Designing a nanobody against a winged helix-turn-helix protein

The target was a winged helix-turn-helix domain-containing protein from Chloroflexota.

Target sequence: MVDKRRDSINEKKIMAQHPDPKKKGVRISQEKYDIMRAAILEALHEHPQLKFQELAKIVEEKLSGRFDGSILWYMTAVKLDMEVKKEIERVPGTRPHLLRLVKS

Starting nanobody: EVQLLESGGGEVQPGGSLRLSCAASGFTVSRYFMSWYRQAPGKQREWVSVILKNGSAVYAESVKGRFTISRDNAKNTLYLQMSSLRAEDTAVYYCAKFAITPRQAGFYWGQGTLVTVKP

Co-folded model of the target and the binder:
């Protein structure tokens, strides 16, 4: 039950940026960006520190059969943009690198 | 039926404060990730804040230290306390519920409440 009643602009695109300024961003649906971002937030709330591959597994479990598009591709694009926006970060000093939510 | 009704928007001077409310019905707010988004004229929708099921909050960098998301579970209502308001905070603010069903992941949106920051 996806509700789009209020917004005829749900087809709009957002530029998802890469943290490396030498790499081009990707333009993706605002709707798919928002859904993927929320799933990443849920995964990191439930598991506060995750390797990238662990995050991918959990997000796949949440969205498989419920998301239009490649889950791994969208997760990668959105995760990188969330790092640019300082919403998620790598945990300092960890090996392998762990991802976590940036605290307020 | 899920319904989200925002209120509390208005006109305010720079440096001022407003509290937005989102009255929810058809579900229990504490069981979901609840968010505030905003959209200024001619701009893309921007995430502002989320309150997690355990009550902790995450904020967009542009609003950290100025905005506080909270909820009142007895009133089934989400809040956004906005302080130190700036011209760039002018936007329609939307309450949003994220939900994953067996067939779809998606959002339920309110109709929005307008916040205008004017000198």
């Amino acid at each position: 039950m996806v509700d789009k009643r209020r917004d005829s602009i749900n087809e709009k695109k957002i530029m998802a940026q890469h943290p490396d300024p030498k790499k081009k961003g990707v333009r993706i649906s605002q709707e798919k960006y928002d859904i993927m971002r929320a799933a990443i937030l849920e995964a990191l709330h439930e598991h506060p520190q995750l390797k990238f591959q662990e995050l991918a597994k959990i997000v796949e479990e949440k969205l498989s059969g419920r998301f239009d598009g490649s889950i791994l591709w969208y997760m990668t694009a959105v995760k990188l943009d969330m790092e640019v926006k300082k919403e998620i970060e790598r945990v300092p000093g960890t090996r392998p690198h762990l991802l976590r939510l940036v605290k307020s | 039926e899920v319904q989200l009704l925002e209120s509390g928007g208005g006109e305010v001077q720079p440096g001022g404060s407003l509290r937005l409310s989102c009255a929810a019905s058809g579900f229990t707010v504490s069981r979901y990730f609840m968010s505030w988004y905003r959209q200024a004229p001619g701009k893309q929708r921007e995430w502002v804040s989320v309150i997690l099921k355990n009550g902790s909050a995450v904020y967009a960098e542009s609003v950290k230290g100025r905005f506080t998301i909270s909820r009142d579970n007895a009133k089934n209502t989400l809040y956004l306390q906005m302080s130190s308001l700036r011209a760039e905070d002018t936007a329609v603010y939307y309450c949003a519920k994220f939900a994953i069903t067996p067939r779809q992941a998606g959002f339920y949106w309110g109709q929005g409440t307008l916040v205008t920051v004017k000198p």

All structures and binding effects described here were computed by a prediction model, not measured in a laboratory.

Design 1. With F33→L, A57→T and Q104→R, the nanobody was more likely to bind, by the model, and became the baseline. In CDR1, F33 had rested against target L41, E42 and H45, whereas the smaller leucine met A38 and E42. Binder L52 picked up target L41. In CDR2, T57 kept a backbone hydrogen bond to target S104, while R104 in CDR3 came just within reach of the target's oppositely charged E31. No single swap could be credited.

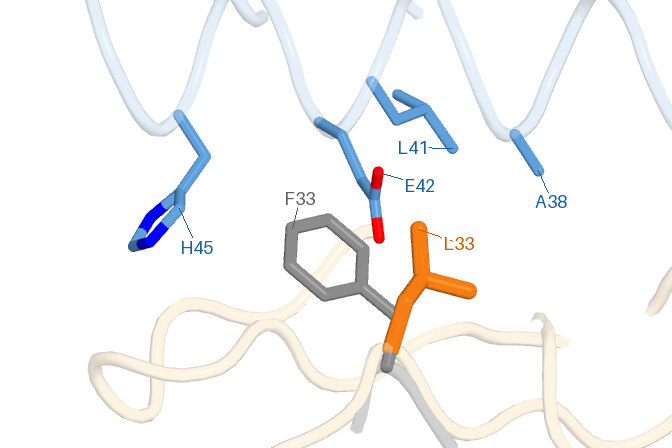
F33→L, with the old side chain in gray, the new one in orange, and target A38, L41, E42 and H45 in blue. Dashes in these pictures mark polar contacts in a single prediction; a bond that most other predictions lack is treated as absent in the text.

Design 2. N54→T and F107→K sharply decreased predicted affinity. In CDR2, N54 had hydrogen-bonded to target H45, and in CDR3, F107 had covered target D34 and I35. Lysine might seem a natural partner for D34, but the model could not place this nanobody reliably, so its new contacts were unknown. Neither swap was kept.

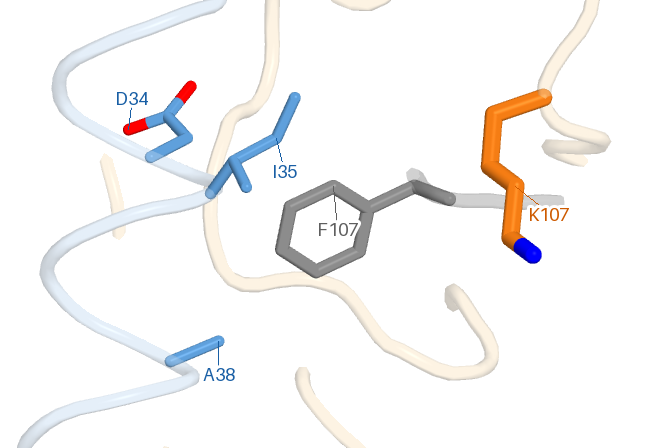
F107→K, overlaid on the baseline's pose beside target D34, I35 and A38.

Design 3. Combining V58→K, T101→G and F107→S was expected to reduce affinity greatly, and the baseline stood. Again, no dependable binding arrangement emerged. V58 in CDR2 had only grazed the target, while the backbone of T101 in CDR3 had hydrogen-bonded to target R66. A more flexible loop could have contributed, but the loss of F107's hydrophobic ring, shared with design 2, was the common suspect.

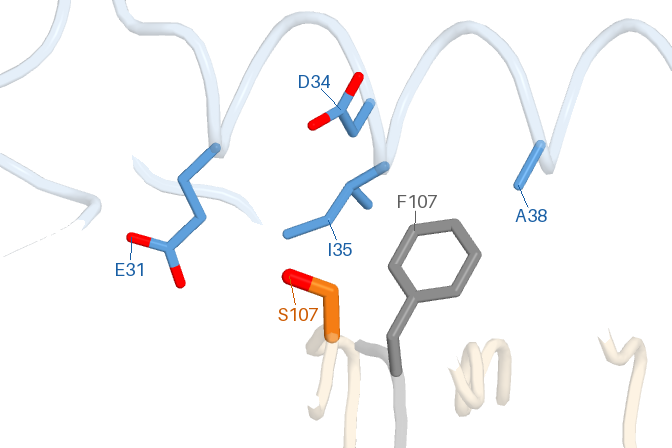
F107→S near target E31, D34, I35 and A38.

Design 4. N54→T alone decreased predicted affinity and was dropped. Threonine touched and hydrogen-bonded to target H45 just as asparagine had, so the contacts offered no explanation. The loss was milder than in design 2, suggesting that F107→K had done additional harm there.

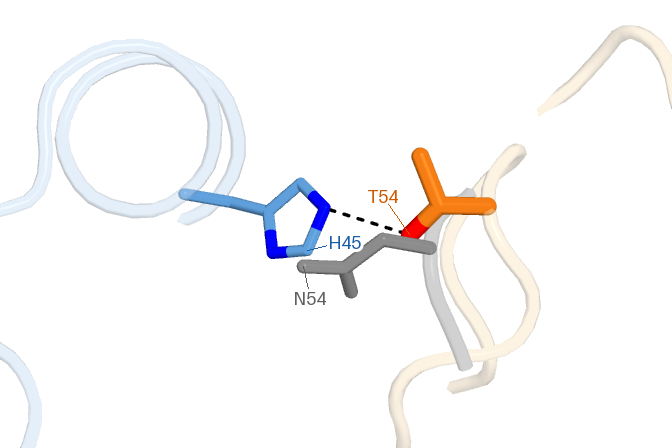
N54→T beside target H45.

Design 5. After L52→F in CDR2, predicted affinity increased, giving a new baseline. Phenylalanine retained leucine's contacts with target L41 and H45 and also reached L101 on a strand. The larger ring probably filled this mostly hydrophobic patch better. Other contacts shifted too: framework W47 gained target L41, while binder L33 lost target A38.

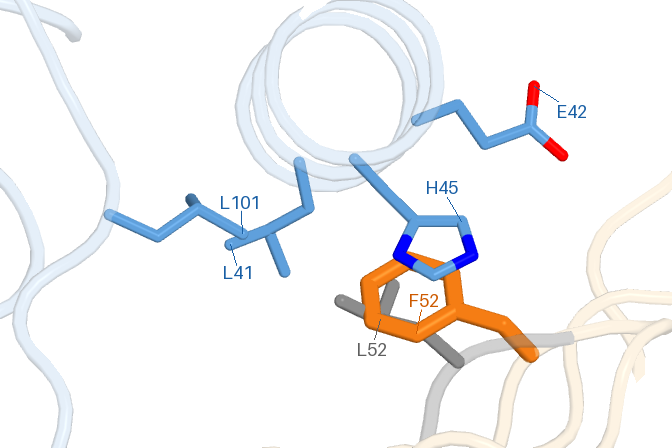
L52→F among target L41, E42, H45 and L101.

Design 6. I100→F in CDR3 made the nanobody less likely to bind, by the model, so isoleucine stayed. Both side chains lay against target K62 and R66, whose long carbon stems can accommodate a hydrophobic neighbor. However, binder L33 and F98 both lost target E42, hinting that the extra bulk disturbed nearby packing.

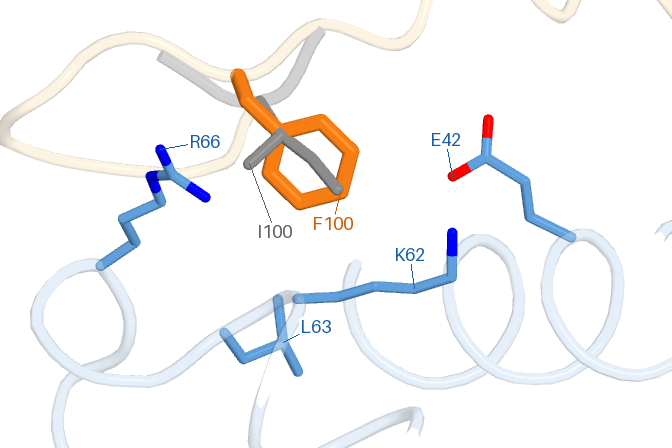
I100→F with target E42, K62, L63 and R66.

Design 7. Pairing I100→F with G106→S was expected to reduce affinity, and the pair was discarded. F100 again met target K62 and R66, while serine at CDR3 position 106 lost glycine's faint contact with target I35. Serine evidently did not make up for the ring.

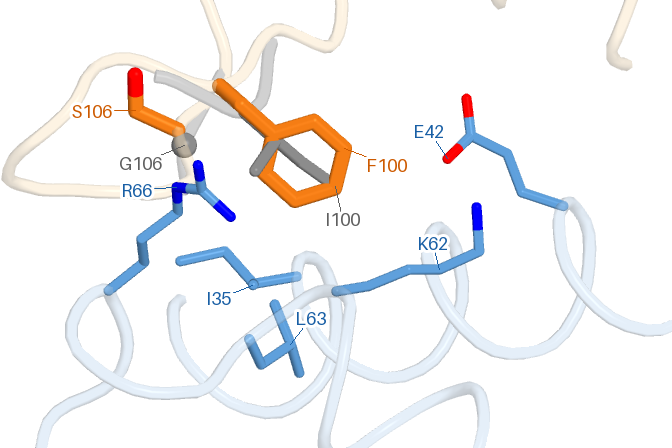
I100→F and G106→S with target I35, E42, K62, L63 and R66.

Design 8. With F52→N, S56→Y and P102→S, predicted affinity decreased steeply, and none was retained. N52 hydrogen-bonded to target H45 but gave up L41 and L101, and binder W47 also lost L41. Y56 in CDR2 reached target L101 and binder K53 formed a salt bridge with target E46, yet these gains were insufficient. Position 102 in CDR3 remained peripheral. Uncovering target L41 was a plausible cause.

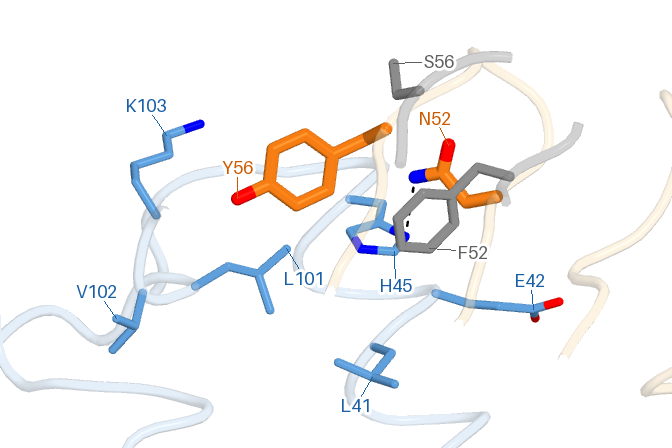
F52→N and S56→Y near target L41, H45 and L101.

Design 9. G106→E with F107→G left the nanobody far less likely to bind, by the model, and both were rejected. Without a side chain, position 107 lost target D34 and I35, and E106 found no stable partner. The nanobody shifted, forming new framework hydrogen bonds while F98 lost target I35 and W47 lost target L41. The added polar contacts apparently could not replace that packing.

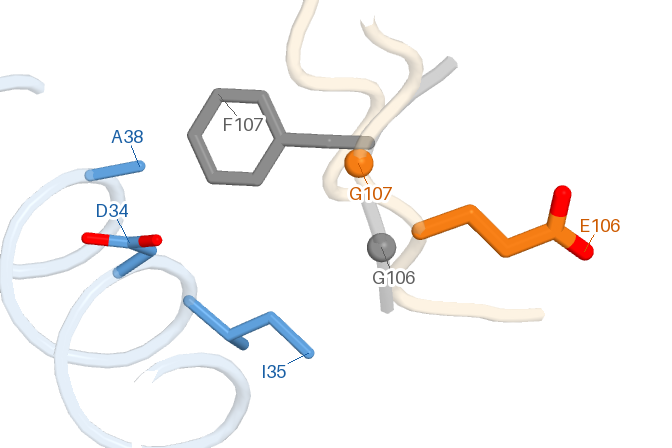
F107→G and G106→E beside target D34, I35 and A38.

Design 10. The CDR3 swaps F98→L and F107→Y greatly decreased predicted affinity, leaving the baseline in place. F98 had spanned target I35, A38 and E42, but leucine reached only A38. Tyrosine preserved the contacts with target D34 and I35. Reduced coverage at 98 seemed the likelier cause, although a cost from tyrosine's hydroxyl could not be excluded.

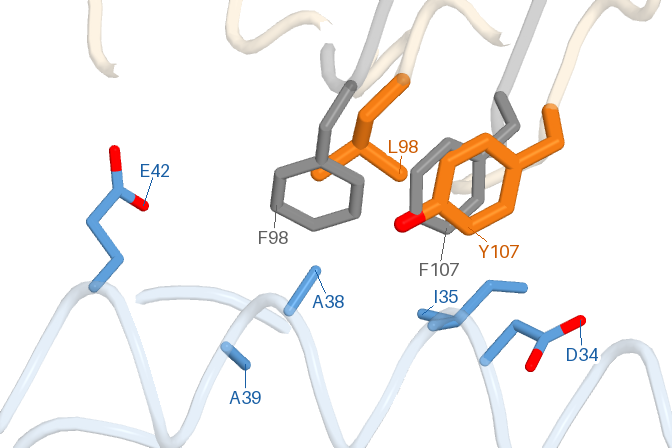
F107→Y and F98→L with target D34, I35, A38, A39 and E42.

Design 11. Together, N54→D, I100→F and G106→S left predicted affinity about unchanged and were not adopted. D54 kept the hydrogen bond to target H45 and also nestled against that residue, while F100 added target L63. Only N54→D separated this design from design 7, so aspartate appeared to offset that loss, perhaps because a carboxylate pairs well with histidine.

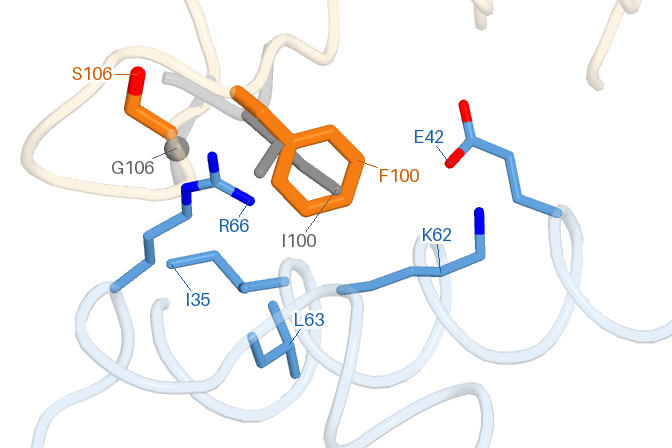
I100→F and G106→S near target I35, K62, L63 and R66.

Design 12. S56→G, A99→D and I100→F were expected to reduce affinity and were set aside. G56 only brushed target H45, and CDR3 position 99 had no lasting contact before or after. F100 spread across target A39, E42, K62 and L63 and made a backbone hydrogen bond to R66. Meanwhile, binder T101 lost its bond to R66, and L33 and F98 lost target E42, so the ring seemed to gain at its neighbors' expense.

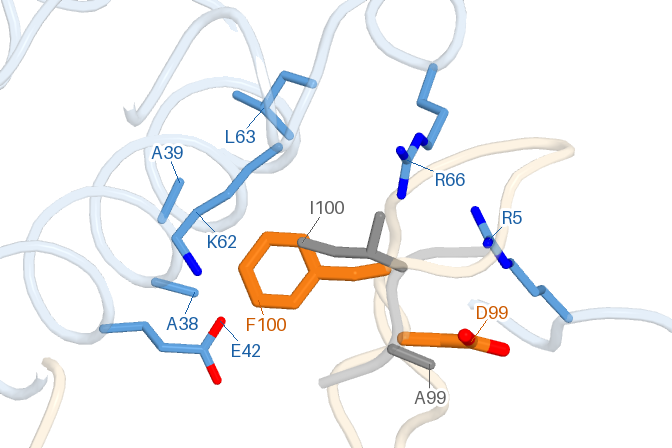
I100→F and A99→D with target A39, E42, K62, L63 and R66.

Design 13. G106→S by itself left the nanobody about as likely to bind, by the model, and glycine stayed. Either residue merely skimmed target I35. This pointed to I100→F as the source of the loss in design 7.

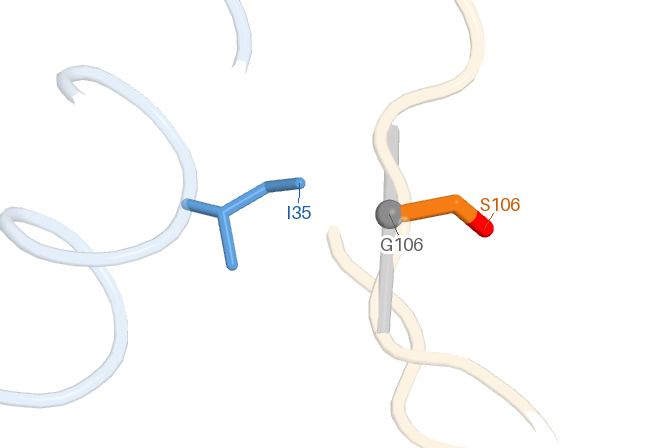
G106→S next to target I35.

Design 14. With F52→V, S56→N and I100→D, predicted affinity decreased markedly, and the baseline held. Valine kept target H45 but fell short of L41 and L101, and N56 made no consistent contact. D100 lost target K62 and scarcely reached R66, despite their complementary charges. Two hydrophobic contacts had been weakened at once, and either could have accounted for the result.

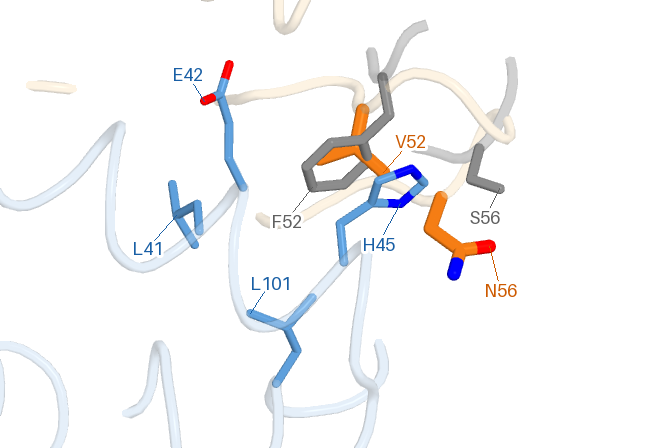
F52→V and S56→N near target L41, E42, H45 and L101.

Design 15. N54→D with F107→I was expected to enhance affinity, and both swaps entered the baseline. D54 again added packing to the hydrogen bond with target H45. Isoleucine covered target D34 and I35 as phenylalanine had, while binder F98 traded target I35 and E42 for A39. Design 11 supported a contribution from aspartate. Isoleucine's own effect was not isolated, but position 107 apparently did not need a ring.

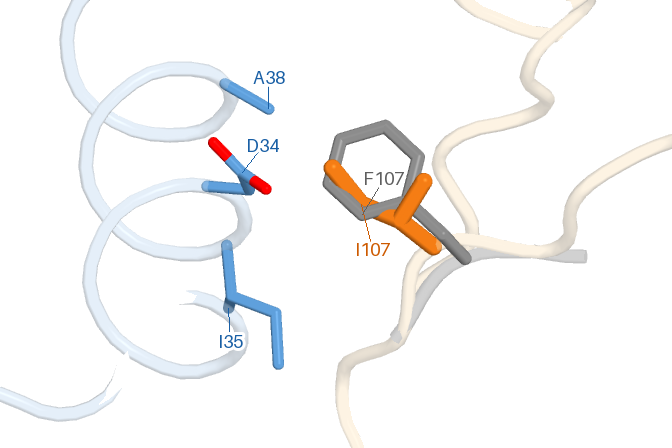
F107→I beside target D34, I35 and A38.

Design 16. S56→Q and A105→Q made binding less likely, by the model, and were not carried forward. Q56 settled against target H45, and Q105 in CDR3 against target L63 and R66. However, the backbone-to-backbone hydrogen bond between binder A105 and target R66 disappeared, and framework Y37 lost target D34. Those losses may have outweighed the new side-chain contacts.

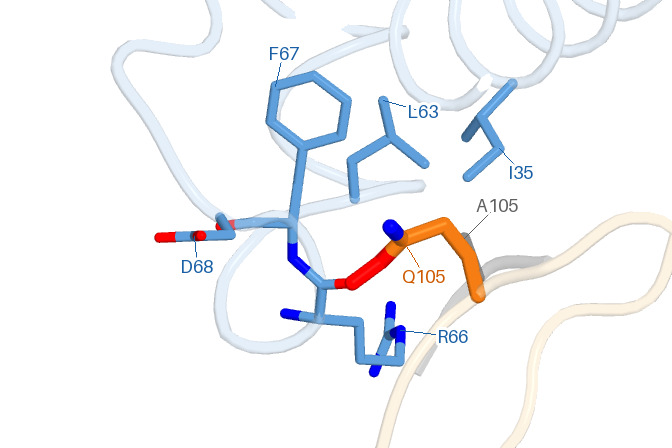
A105→Q with target I35, L63, R66, F67 and D68.

The best overall was design 15, carrying F33→L, L52→F, N54→D, A57→T, Q104→R and F107→I. By the model, it was far more likely to bind than the starting nanobody, and its interface was predicted with confidence.

Final sequence: EVQLLESGGGEVQPGGSLRLSCAASGFTVSRYLMSWYRQAPGKQREWVSVIFKDGSTVYAESVKGRFTISRDNAKNTLYLQMSSLRAEDTAVYYCAKFAITPRRAGIYWGQGTLVTVKP

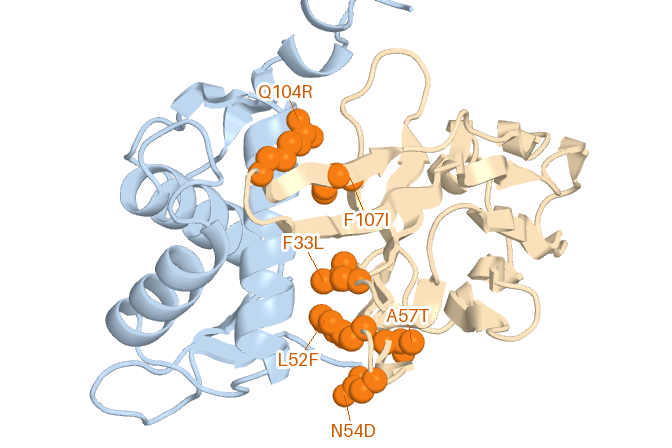
The final complex, with the target in pale blue, the nanobody in pale orange and the swapped side chains as orange spheres.

The predictions favored hydrophobic coverage of the target's helical face: binder F52 over L41 and H45, F98 over A38 and A39, and isoleucine or phenylalanine at 107 over D34 and I35. Isoleucine suited position 100, against target K62 and R66. Polar contacts completed the site, with binder D54 hydrogen-bonded to target H45, the backbones of T101 and A105 holding target R66, and R45 and R104 forming salt bridges with target D34 and E31, respectively. Framework Y37, Q44 and W47 also took part, though they were never varied.

The predictions disfavored phenylalanine at binder position 100 and threonine at 54, each tested alone. They also went against designs with small or polar residues at 52, leucine at 98, aspartate at 100, glutamine at 105, or lysine, serine, glycine or tyrosine at 107, although these always came with other swaps. New contacts generally did not pay when they cost hydrophobic coverage or the existing backbone bonds to target R66.